# Designing a nanobody against a plasmid stabilization protein

The target was a plasmid stabilization system protein from Bacteroidota, or possibly one domain of it.

Target sequence: MKSFTVAFSPFALDDIEQAVDYYNQLQPGMGKRFSQQVYLSFTAIKRNPFFATVRYDNIRCAQVKKFPYLVHYHIDESQGIVTIIAVYSTHRSPFR

Starting nanobody, numbered sequentially along the chain: EVQLVESGGGLVQAGGSLRLSCVASGIIRLSHYMAWYRQPPGNERDWVATIHFDRTKYADSVKGRFTVSRDNAKNTLYLQMNSLEPEDTATYYCWDLKHSIWGQGTLVTVSS

Predicted structure:
């Protein structure tokens, strides 16, 4: 069974950096806690990308635990690739 | 069923402009996540630009010269290319994330 490779859209890393900066302004060290939860979300997605349902445009959303953010991702099953599209707060996402 | 068709390519002198179009035909609507790629002769396909809802990003080599836009009423994605250089010579492809499909490509040739 083929494992999935994780790829990143040109938006995804900027999304993470902006959120990390935001949380560090609230409290030193909070950005690191946020990024650790984001990384855990990527690991969970890689392990079983089908656990979340499709939300829009064949894009699925996984919650970043302890934070009001969603990881938006797309599965290309034929190529075995999961692409991280965006990391949005729930207030920026087109879905709440 | 599902078809993307690029158009607007051609031969143009360096410094000139072209506008490429990508139209979805059949029963599909263009997704919120679309991209332009290009393949120079004898080379690999390179990323050019991506649009996701209202957000856009560009490869460094085209930043400031190319603009991606979308007209939802016409179900059309555009790539406005200004200040064209010979290095922009390539076959240009649009890509629709939702449907995981490429267009057929349109050739742009920029002469010195």
């Amino acid at each position: 069974m083929k494992s999935f490779t994780v790829a990143f859209s040109p938006f995804a890393l900027d999304d993470i950096e902006q959120a990390v900066d935001y949380y560090n302004q609230l409290q030193p060290g909070m950005g690191k806690r946020f990024s650790q939860q984001v990384y855990l979300s990527f690991t969970a997605i890689k392990r079983n990308p089908f656990f979340a349902t499709v939300r829009y445009d064949n894009i699925r959303c996984a919650q970043v635990k302890k934070f009001p953010y969603l990881v938006h991702y797309h599965i290309d099953e034929s190529q075995g690739i999961v692409t991280i599209i965006a990391v949005y707060s729930t207030h920026r996402s087109p879905f709440r | 069923e599902v078809q993307l068709v690029e158009s607007g390519g051609g031969l143009v002198q360096a410094g000139g402009s072209l506008r490429l179009s990508c139209v979805a035909s059949g029963i599909i609507r263009l997704s919120h996540y679309m991209a332009w790629y290009r393949q120079p002769p004898g080379n690999e396909r390179d990323w050019v630009a991506t649009i996701h809802f209202d957000r856009t990003k560009y490869a460094d080599s085209v930043k400031g010269r190319f603009t991606v836009s979308r007209d939802n009423a016409k179900n059309t994605l555009y790539l406005q290319m200004n200040s064209l250089e010979p290095e922009d010579t390539a076959t240009y492809y649009c890509w629709d994330l939702k449907h995981s499909i490429w267009g057929q490509g349109t050739l742009v040739t920029v002469s010195s």

No experiment stands behind the structures or binding outcomes here; all are computed predictions.

## CDR2 and the neighboring CDR1

With F53Q in place, predicted binding fell relative to the parent, the best design so far, which here was the starting nanobody. In CDR2, the binder's F53 had rested against Y56 and P94 in the target's loops. The variant could not be placed with confidence, but a flexible, polar glutamine is probably a poor substitute for a flat, nonpolar ring between those residues.

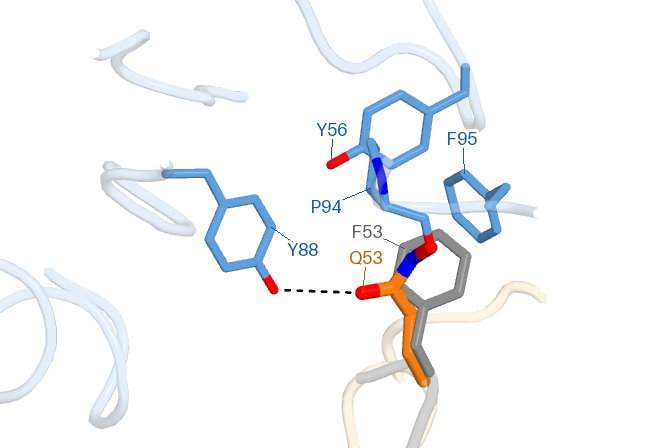
F53Q near target Y56, Y88, P94 and F95, with the old side chain in gray, the new one in orange and target residues in blue. Only one of the repeated predictions is pictured each time, with dashes for its possible hydrogen bonds; a bond that most other predictions lack is treated as absent in the text.

The R55H variant was predicted to bind more weakly than the parent. The binder's R55, also in CDR2, had formed a salt bridge with target D15, hydrogen-bonded to Y88 and lain against F11 and Y88, despite the nearby positive charge of target R92. No reliable pose emerged for histidine, which is shorter and mostly neutral and would struggle to replace the salt bridge.

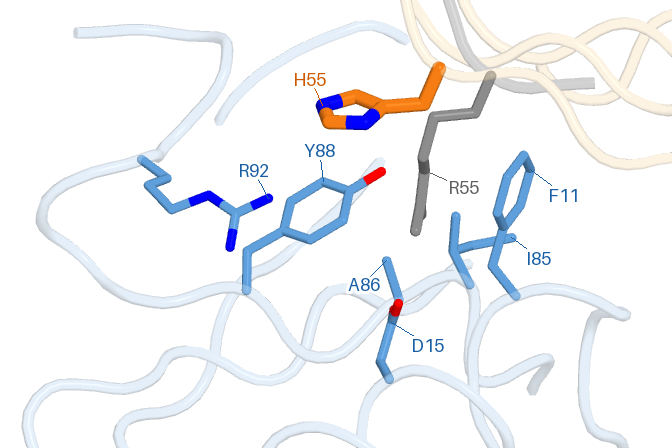
R55H with target F11, D15, Y88 and R92.

In silico, H32Q/F53H lowered affinity for the target. The binder's H32, in CDR1, had touched target D57 and hydrogen-bonded to it through both backbone and side chain. The variant's placement was uncertain and the edits cannot be separated, though a more polar residue at binder position 53 was again part of the loss.

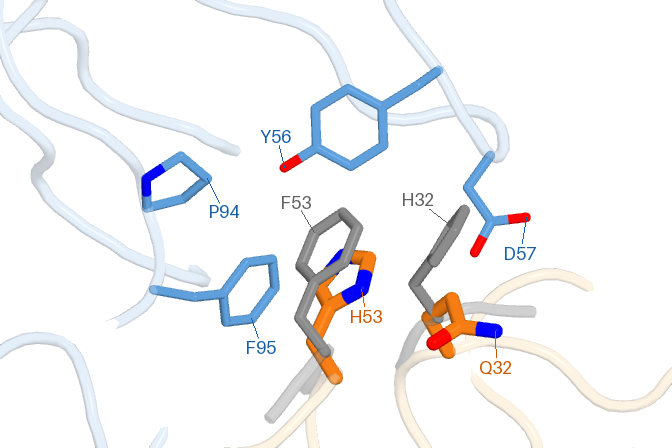
H32Q/F53H with target Y56, D57, P94 and F95.

With I51Y in place, computed binding dropped. The binder's I51 had only grazed target F11, and the variant had no dependable pose, so contacts do not explain the result. The larger ring may have disturbed the support beneath CDR2.

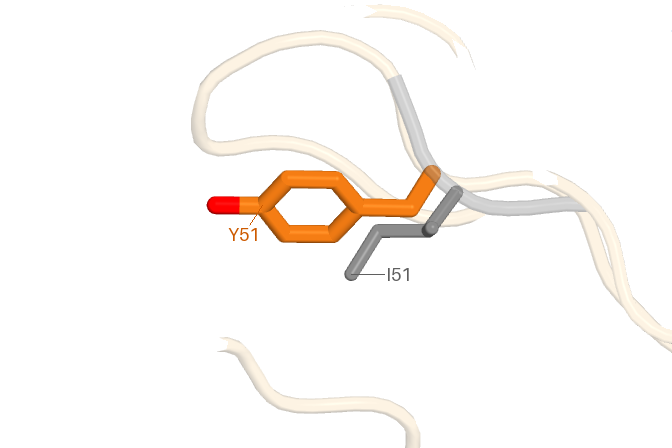
I51Y, with no target residue close enough to be drawn.

The S31R variant was expected to bind less well than the parent. The binder's S31 sat against target D57, where a positive charge might seem welcome. Yet the complex could not be modelled convincingly, suggesting that this CDR1 position has little tolerance for a bigger side chain.

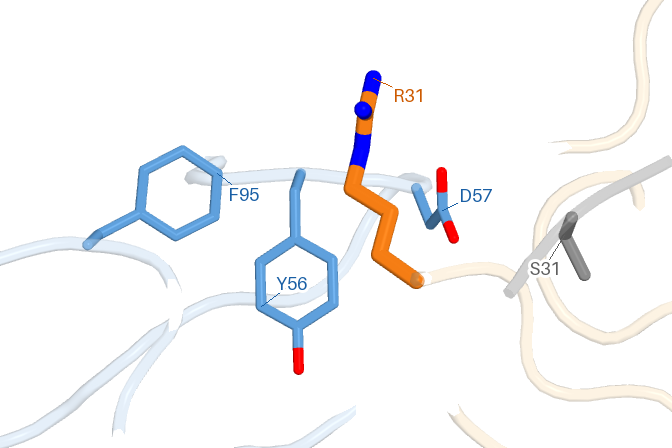
S31R laid onto the earlier design's pose, near target Y56, D57 and F95.

## Around the target's F11 and I85

In silico, T50A/K57Y reduced affinity. Both CDR2 residues had leaned on target P10 and F11, and the binder's K57 had also paired with D14 on a target helix. Alanine offers less packing surface and tyrosine lacks the positive charge. With no trustworthy pose, either edit or both could have been responsible.

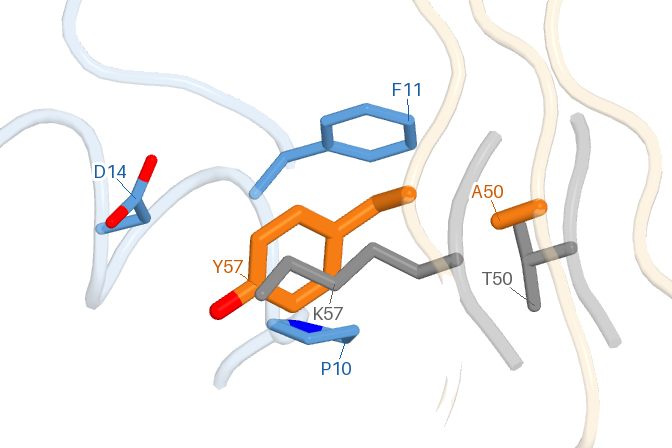
T50A/K57Y with target P10, F11 and D14.

With R55Y in place, predicted binding fell sharply. A ring might in principle pack against target F11 and Y88, but the variant found no convincing placement. Like histidine, tyrosine gives up arginine's long, positively charged reach toward target D15, which was probably central to this position.

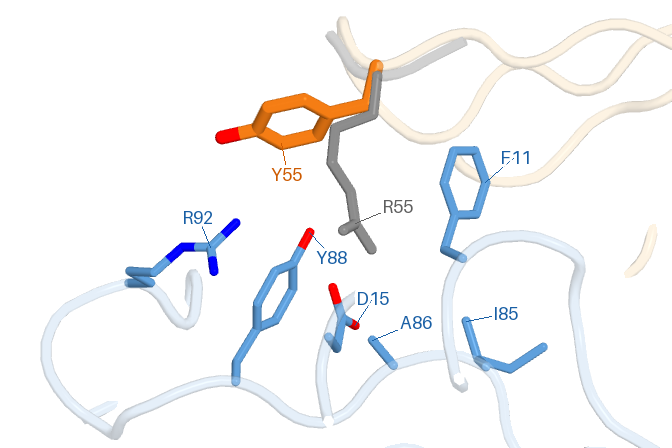
R55Y laid onto the earlier design's pose, near target F11, D15, Y88 and R92.

The L97F variant was predicted to bind far more weakly than the parent. In CDR3, the binder's L97 had nestled against target I59, H74 and I85, with a backbone hydrogen bond to H74. The new pose was unresolved. Phenylalanine is also hydrophobic, so its broader, stiffer shape was the likely problem.

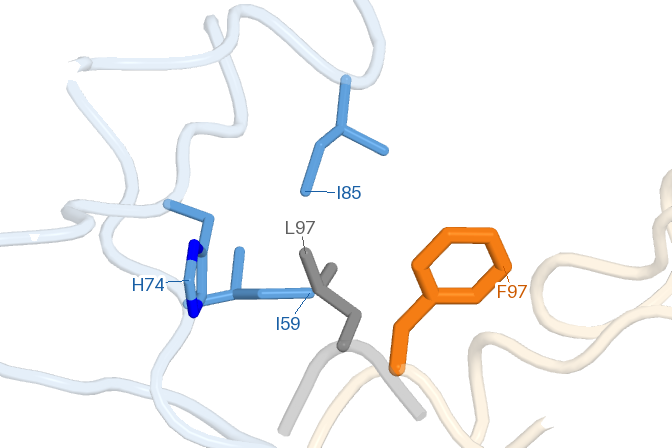
L97F with target I59, H74 and I85.

In silico, L30I/T56V raised affinity, and this design became the parent. Binder position 30, in CDR1, had no lasting target contact before or after, and position 56, in CDR2, merely brushed target F11 as either residue. The contacts do not explain the gain. A subtle effect on loop shape is possible, but neither edit can be credited alone.

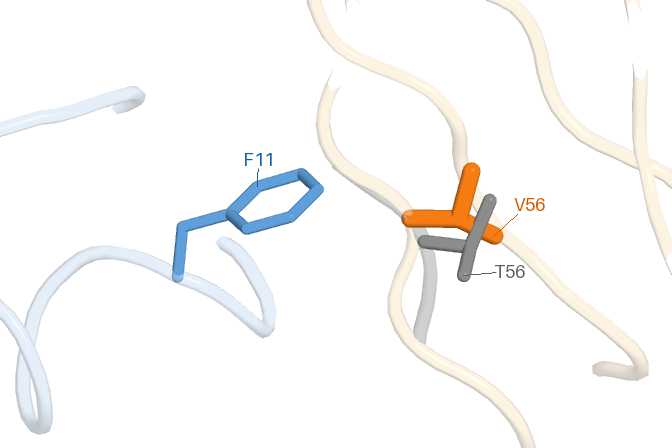
The T56V edit with target F11.

With S31I in place, modelled binding dropped steeply from the new parent. Isoleucine replaced the small, polar serine beside target D57, and the pose became uncertain. Since a charged and a hydrophobic replacement had both fared worse, added bulk at binder position 31 was a plausible common cause.

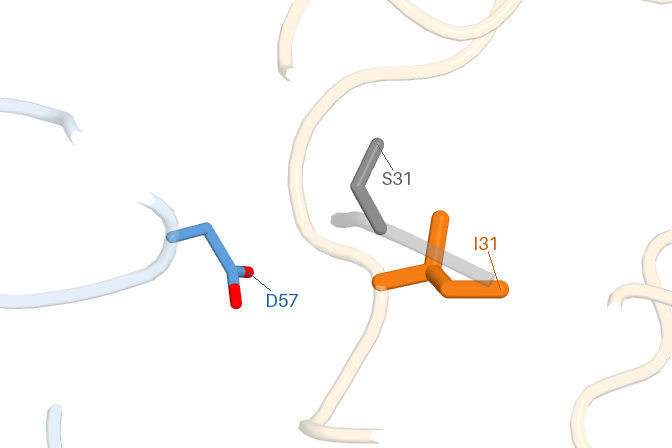
S31I beside target D57.

The T50I variant was expected to bind more weakly than the parent. In this parent, the binder's T50 touched only target F11, whereas isoleucine reached P10 as well. The binder also gained a hydrogen bond from Y33 to target S9 and packing from L97 onto target I85. These gains leave the decline unexplained, a reminder that extra contacts need not improve a design.

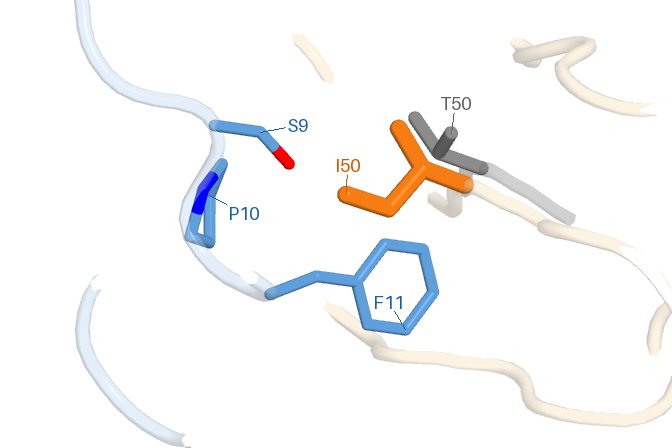
T50I with target S9, P10 and F11.

In silico, T50W/K98H greatly lowered affinity. The binder's T50 had sat against target F11, while its K98, in CDR3, had lain along target D57 and made a backbone hydrogen bond to N58. Tryptophan may have crowded the first site, and histidine would remove most of the positive charge at the second. No clear pose or single-edit variant distinguished these explanations.

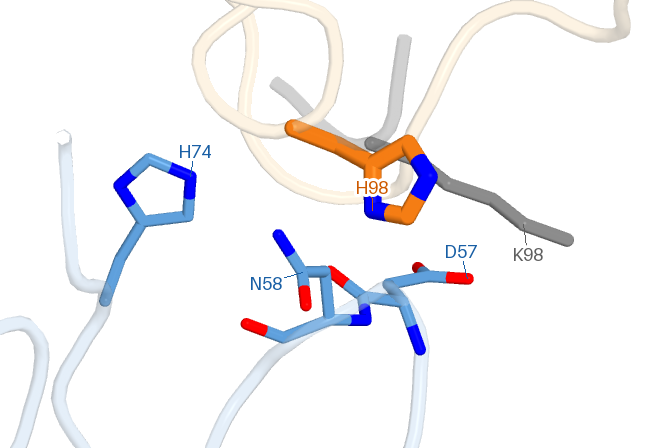
The K98H edit with target D57, N58 and H74.

With Y33L in place, computed binding fell a long way. The binder's Y33, at the end of CDR1, had spanned target S9, F11 and I85. The variant could not be positioned reliably, but leucine probably lacked the reach and flat face needed to cover that patch.

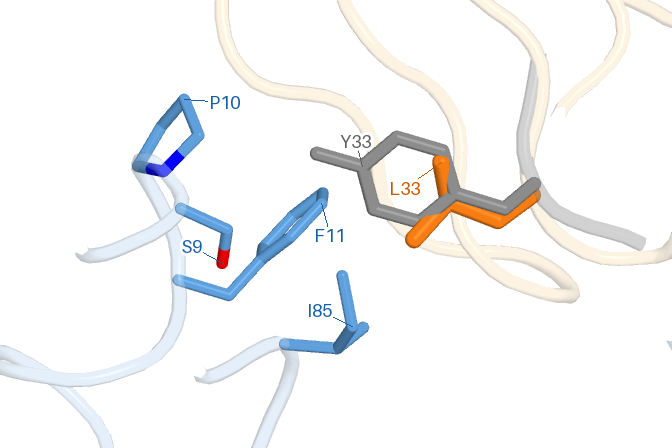
Y33L with target S9, P10, F11 and I85.

The Y33W/T50K variant was predicted to bind much more weakly than the parent. Both original residues had touched target F11, and the replacements put a larger ring and a positive charge beside that nonpolar side chain. The pose was doubtful and neither edit was isolated, so this says little about tryptophan alone.

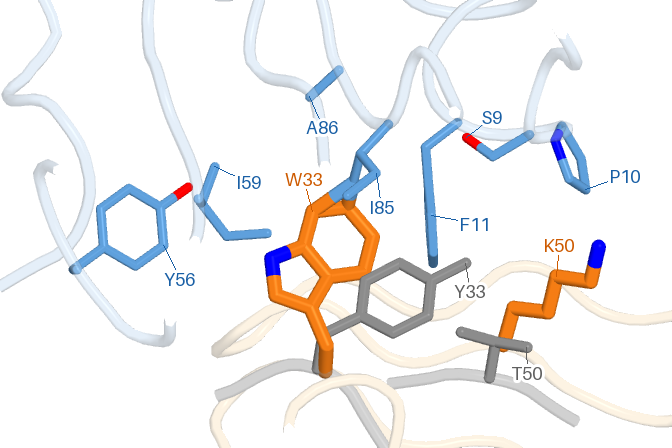
Y33W/T50K with target S9, P10, F11 and I85.

In silico, L97Y cut affinity substantially. In this parent, the binder's L97 rested on target I59 and H74. Tyrosine, like phenylalanine, yielded no credible pose, strengthening the inference that the site suits a branched aliphatic side chain better than a ring.

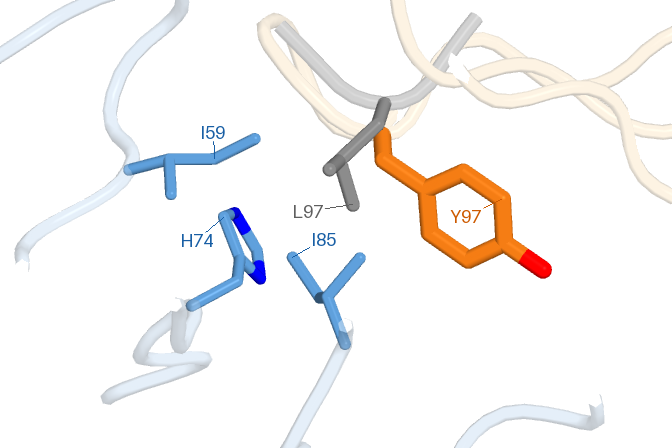
L97Y with target I59, H74 and I85.

## Around the target's Y56

With H32Y in place, predicted binding rose, and the edit was carried forward. Tyrosine kept the backbone hydrogen bond to target D57 but traded histidine's side-chain hydrogen bond and packing there for contact with target Y56 and F95. Elsewhere, the binder's R29 formed a salt bridge with target D57, its F53 reached target Y88, and its S31 lost touch with D57. The aromatic packing and new charge pair probably outweighed the losses.

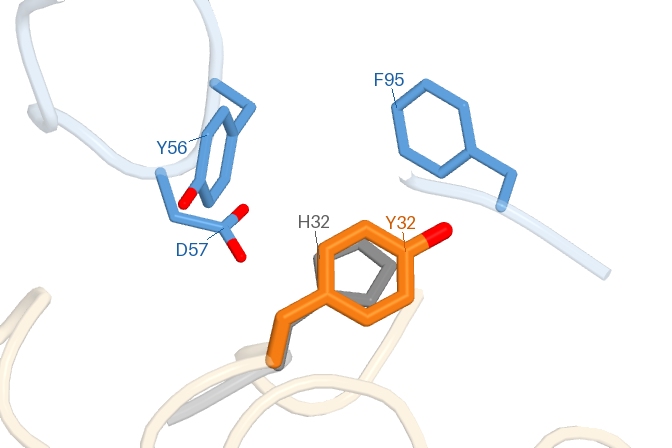
H32Y with target Y56, D57 and F95.

The H52F variant was predicted to bind more strongly than that parent and replaced it. The binder's H52, in CDR2, had touched target F11 and I85 and hydrogen-bonded to Y56. Phenylalanine gave up that bond but packed against all of them and Y88, so a nonpolar ring seemed to suit this largely hydrophobic spot. The binder's Y32 also settled against target D57, its T50 against P10, and its R55 hydrogen-bonded to Y88, while its F53 lost contact with Y88.

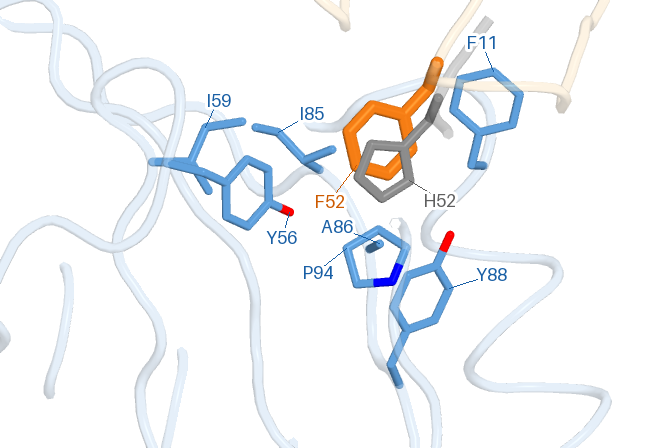
H52F with target F11, Y56, I85 and Y88.

## The whole interface

The best design carried L30I/H32Y/H52F/T56V. It was predicted to bind far better than the starting nanobody, and its interface was modelled with confidence.

Final sequence: EVQLVESGGGLVQAGGSLRLSCVASGIIRISYYMAWYRQPPGNERDWVATIFFDRVKYADSVKGRFTVSRDNAKNTLYLQMNSLEPEDTATYYCWDLKHSIWGQGTLVTVSS

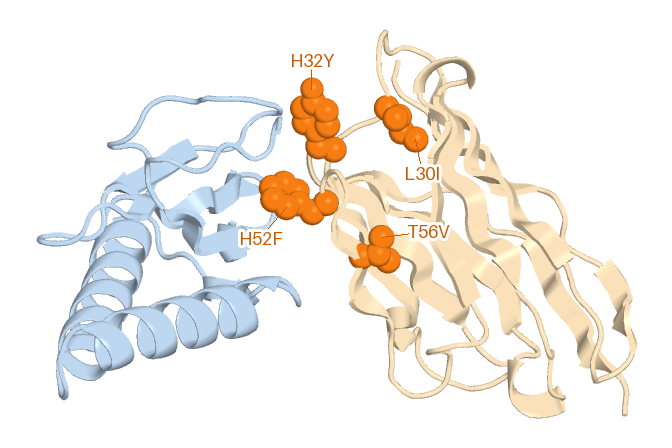
The final complex, with the target in pale blue, the binder in pale orange and the side chains that differ from the start as orange spheres.

The predictions favor an aromatic core on the binder. Y33 and F52 covered target F11 and I85, with F52 extending to Y56 and Y88. The binder's Y32 and F53 both met target Y56 and F95, and F53 also reached P94. Alongside them, the predictions favor leucine at binder position 97, against target H74 and I85, and threonine at 50, against target P10 and F11, with framework W47 also touching P10. The binder's I30 and V56 helped as a pair, for unclear reasons.

Around that core, the models favor complementary charges. The binder's R55 paired with target D15, its K57 with D14, its R29 and K98 with D57, and its D54 with R96. Of these binder positions, only 55 was edited on its own, so the evidence is firmest for arginine there.

On the binder, the predictions argue against enlarging S31 or T50, putting rings at 51, 55 or 97, shrinking Y33 to leucine, or making F53 polar. Rings were favored at 32 and 52, where they replaced histidines and could lie against the target's own aromatic side chains.